An arginine near the start of the target chain, with a second arginine and several acidic residues as neighbours on its helix, was the most distinctive residue of the site. The target was a bacterial HTH cro/C1-type domain-containing protein, possibly a single domain of it, with the sequence: MYERIRNMREDMDMTQSQIAEHLNIHQTTYSDYEIGKLNIPVQVLGKIADLFGTSIDYLVNRTDVKKPYPRRK

The starting design, an 84-residue helical minibinder, had the sequence: SPETEGLSKEELERWYQEGKAELWAETDAMVDEADAFLDEWVAANAGDDPEEVERIRDAMKEALYGAIDDYRHSVKQRIKAGYQ

All structures and effects were computed, and none was measured in the laboratory. Each trial edited the best design so far, the incumbent, and was compared with it.

The first trial combined K20N, D32Q and D69L. On binder helix 1, K20 grazed target E10 and D32 formed a salt bridge with target K37; on helix 2, D69 hydrogen-bonded to the backbone of target Q16 and S17. The modelled interface deteriorated sharply, and the binder could not be placed reliably. Leucine's side chain cannot accept hydrogen bonds from backbone amides, a plausible cost, though no edit was isolated.

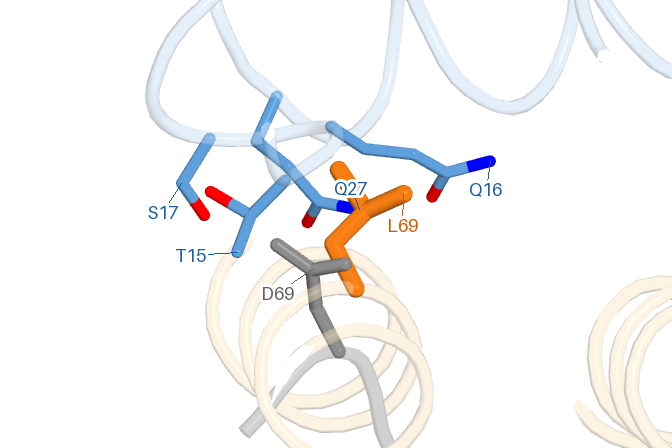
D69L laid onto the earlier pose near target Q16 and S17, with the old side chain gray, the new orange and target residues blue. Dashes in these pictures mark polar contacts in a single prediction; only those that persist from model to model count as bonds in the text.

K76H, in the second trial, replaced a helix 2 lysine that paired with target D13 and hydrogen-bonded to the backbone of target E10. The modelled interface deteriorated. Histidine merely rested against E10, probably too short and too weakly charged to keep those links.

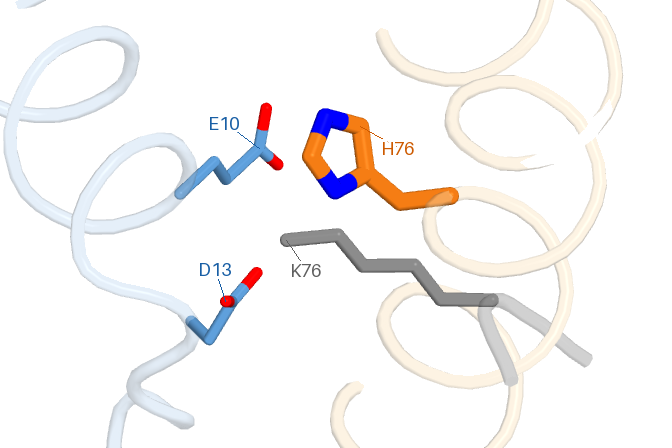
K76H beside target E10 and D13.

The third trial tested K20M at the lysine that brushed target E10. A large deterioration of the modelled interface followed, leaving the pose uncertain. So slight an original contact did not explain this.

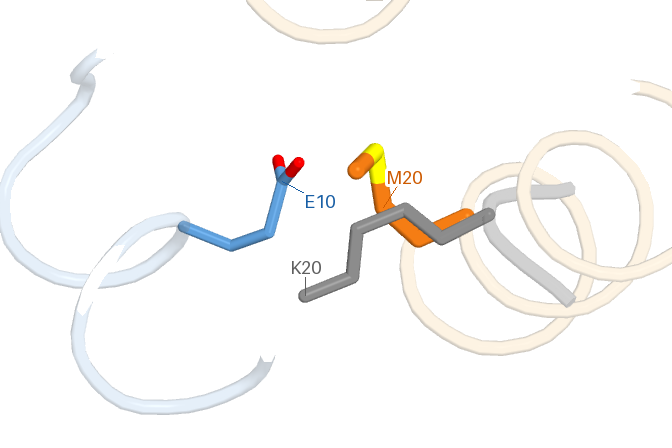
K20M beside target E10.

The fourth trial joined D32E, D35E and D69T. Binder D32 and D35 both paired with target K37, with D35 also near target D32, while binder D69 held target Q16 and S17. The modelled interface deteriorated severely, and no dependable arrangement emerged. Longer acids may have misaligned the salt bridges, or threonine may have been a poor substitute for the carboxylate.

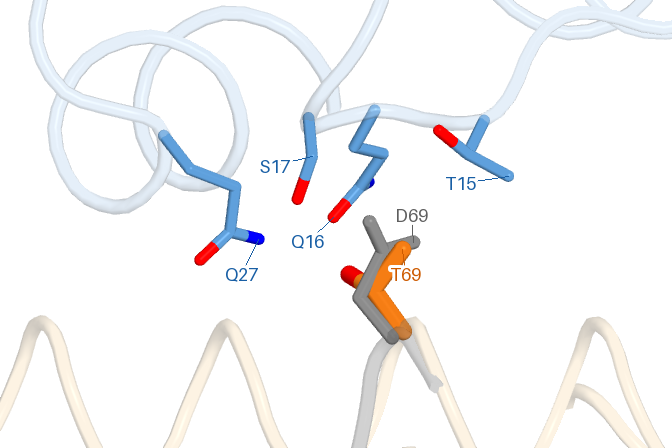
D69T laid onto the earlier pose near target Q16 and S17.

In the fifth trial, D28E lengthened the helix 1 aspartate that paired with target R6. This made the modelled interface deteriorate greatly, with the binder's position unresolved. Since the charge was preserved, side-chain length or shape probably mattered.

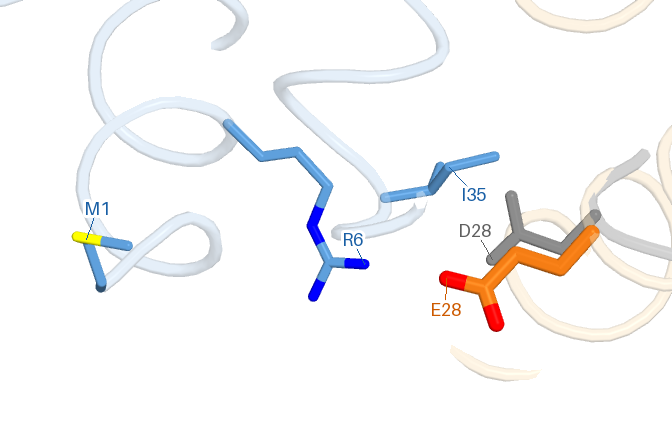
D28E among target M1, R6 and I35.

The sixth trial made K61R, E62S and K80W along helix 2. K61 and E62 both lay against target T28, the former pairing with target D32 and the latter hydrogen-bonding to target H26; K80 paired with target D13. Together they made the modelled interface deteriorate. Arginine retained the lysine's contacts, but serine only skimmed target Q27 and T28, and tryptophan found no lasting partner. Either loss could have contributed.

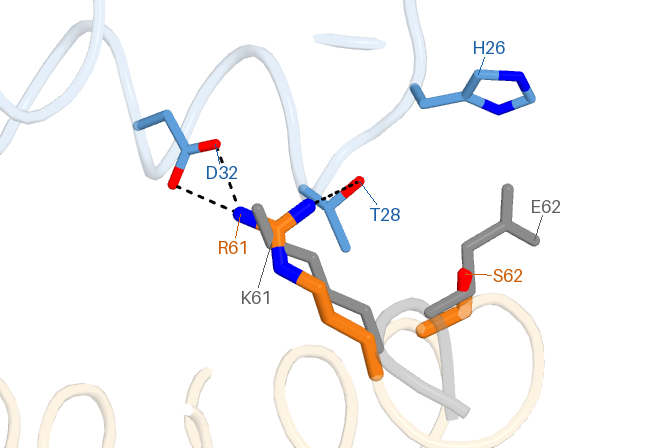
K61R and E62S near target H26, T28 and D32.

The seventh trial took E62S alone, removing the glutamate that reached target H26 and T28. Again the modelled interface deteriorated. The pose was too uncertain to read, but serine presumably fell short of the histidine.

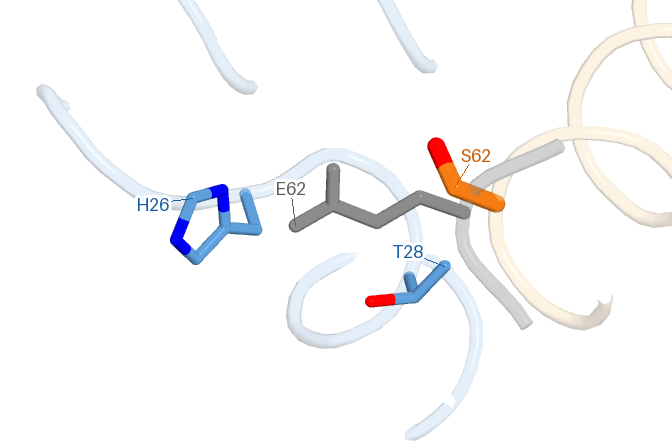
E62S beside target H26 and T28.

The eighth trial grouped E62S, S74A and K76H. Binder S74 had no regular partner, whereas E62 met target H26 and T28, and K76 met target E10 and D13. The deterioration of the modelled interface was large, and no placement was convincing. Two of these edits had been unfavorable separately, and their costs may have accumulated.

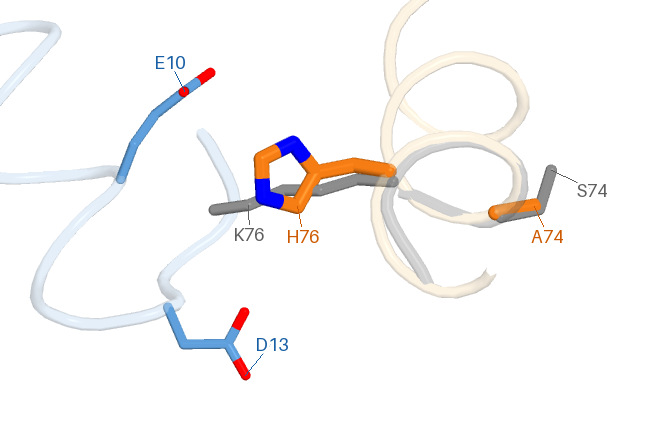
K76H and S74A laid onto the earlier pose, with target E10 and D13.

K61H, the ninth trial, changed the lysine that lay on target T28 and paired with target D32. The modelled interface deteriorated steeply, without a trustworthy pose. Arginine had preserved both contacts, suggesting that this position needed a long, positive side chain.

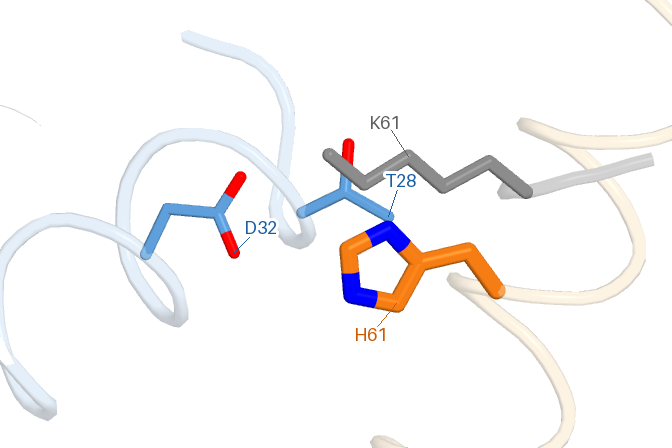
K61H beside target T28 and D32.

The tenth trial comprised W24N, H73N and S74E. On helix 1, W24 covered target R6, R9 and E10 and hydrogen-bonded to E10; binder H73 touched target T15, and S74 had no steady contact. Here the modelled interface deteriorated heavily, and the docking became doubtful. Loss of the broad indole ring was a plausible cause, inseparable from the other edits.

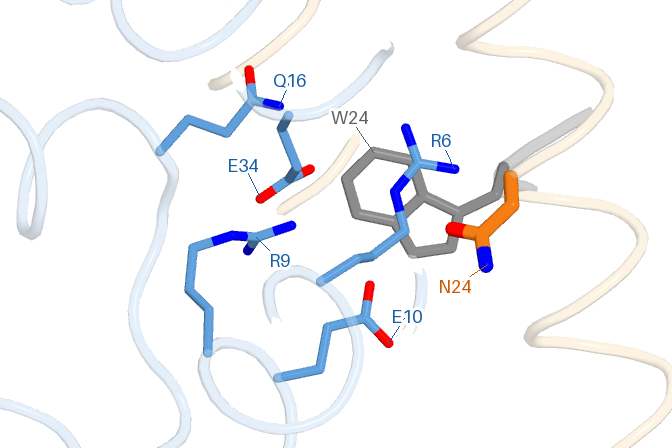
W24N laid onto the earlier pose near target R6, R9 and E10.

D35G, Y65R and K76R formed the eleventh trial. Binder D35 paired with target K37, Y65 lay across target T28 and S31 while hydrogen-bonding to target D32, and K76 engaged target E10 and D13. The modelled interface deteriorated greatly, leaving no reliable contacts to inspect. Glycine may have loosened helix 1, or the aromatic packing may have been missed.

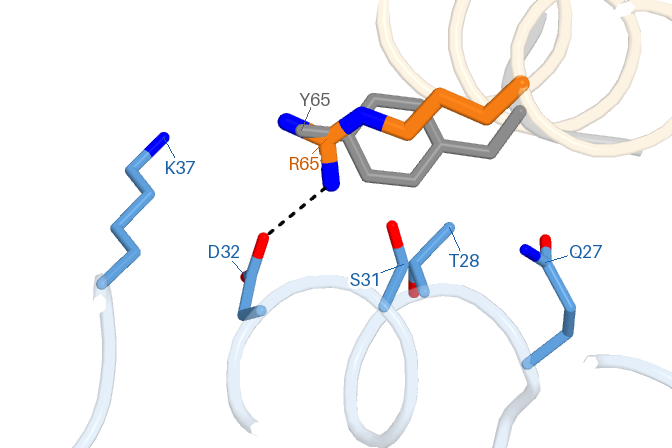
Y65R near target T28, S31 and D32.

The twelfth trial combined D48N, E62S and R72E. Binder D48 sat in a loop without a steady target partner, and E62 met target H26 and T28. On helix 2, R72 hydrogen-bonded to target Q16 and lay near the likewise positive target R6. The modelled interface improved greatly, and all three edits passed into the new incumbent.

E72 formed salt bridges with target R6 and R9, despite the nearby target acids E10 and E34. N48 remained unengaged, and S62 made only glancing contact. Elsewhere, binder K20 gained a hydrogen bond to target N7, W24 exchanged target R9 for E3 and N7, and K76 lost its links to target D13 and the E10 backbone. Turning repulsion into attraction at position 72 was the likeliest explanation, especially as E62S alone had been unfavorable, but R72E was never isolated.

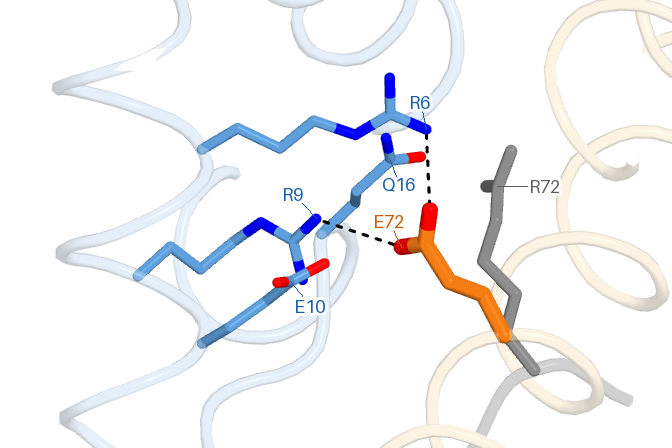
R72E among target R6, R9, E10 and Q16.

The thirteenth trial applied K76H to this incumbent, in which the lysine lay against target E10 and paired with it. The modelled interface was essentially unchanged, and the edit was not kept. Histidine preserved the packing without the salt bridge. It probably cost less than before because the links to target D13 and the E10 backbone were already gone.

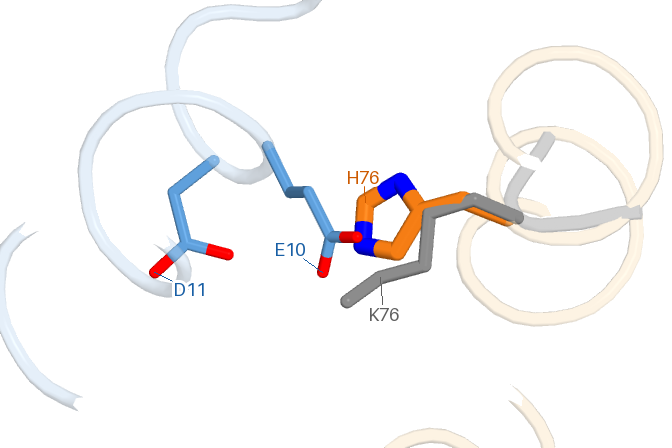
K76H beside target E10 and D11.

The fourteenth trial brought together D28R, Y65H and K80H. Binder D28 paired with target R6, Y65 rested on target T28 and S31, and K80 engaged target D13 and the E10 backbone. The result was a severe deterioration of the modelled interface, with no credible pose. An arginine facing target R6 would be expected to repel it, although either histidine could have shared the blame.

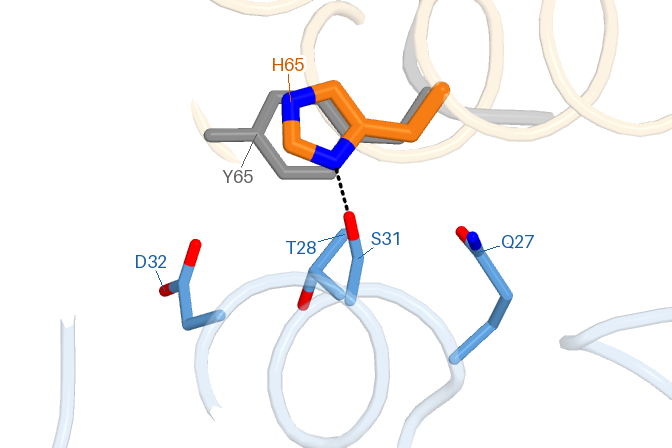
Y65H near target Q27, T28, S31 and D32.

In the fifteenth trial, T27S removed a methyl group from a helix 1 threonine that hydrogen-bonded to target R6. The modelled interface improved, and this design became the incumbent. Serine scarcely reached R6, so the contacts did not explain the gain; perhaps the smaller residue left that arginine more room among its other partners.

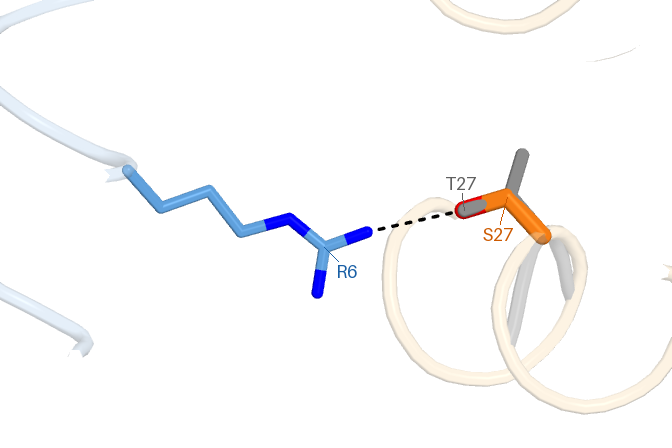
T27S beside target R6.

The sixteenth trial tested W24Y, where the tryptophan now spanned target E3, R6, N7 and E10 and hydrogen-bonded to E10. The modelled interface deteriorated sharply. Tyrosine still lay on R6 and E10 and hydrogen-bonded to N7, but lost the packing against E3 and N7 and the bond to E10. Binder V31 also parted from target K37. The smaller ring apparently could not match the indole's coverage and donor position.

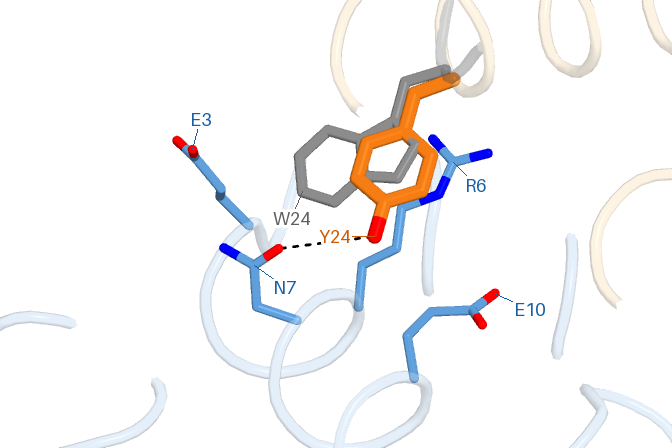
W24Y among target E3, R6, N7 and E10.

The best design came from the fifteenth trial and carried T27S, D48N, E62S and R72E. Its interface was confidently predicted and greatly improved over the start, and its sequence was: SPETEGLSKEELERWYQEGKAELWAESDAMVDEADAFLDEWVAANAGNDPEEVERIRDAMKSALYGAIDDYEHSVKQRIKAGYQ

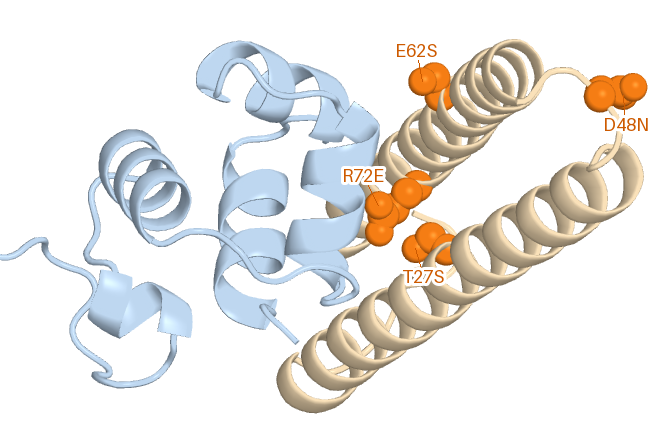
The whole final complex, with the target pale blue, the binder pale orange and side chains differing from the start as orange spheres.

Overall, the predictions favored a binder that surrounded target R6 with tryptophan at position 24, a short aspartate at 28 and a glutamate at 72 that also reached target R9, with serine preferred to threonine at 27. Around this centre, the favored design matched charges: binder D32 and D35 faced target K37, while binder K61, K76 and K80 reached target D32, E10 and D13 respectively. Binder Y65 supplied an aromatic face for target T28 and S31, and binder D69 a carboxylate for the backbone of target Q16 and S17, although neither was edited alone. The predictions argued against a smaller ring at 24, a longer acid at 28, histidine at 61 and methionine at 20, and, on the evidence of combined edits, against placing positive charge opposite the target's two arginines.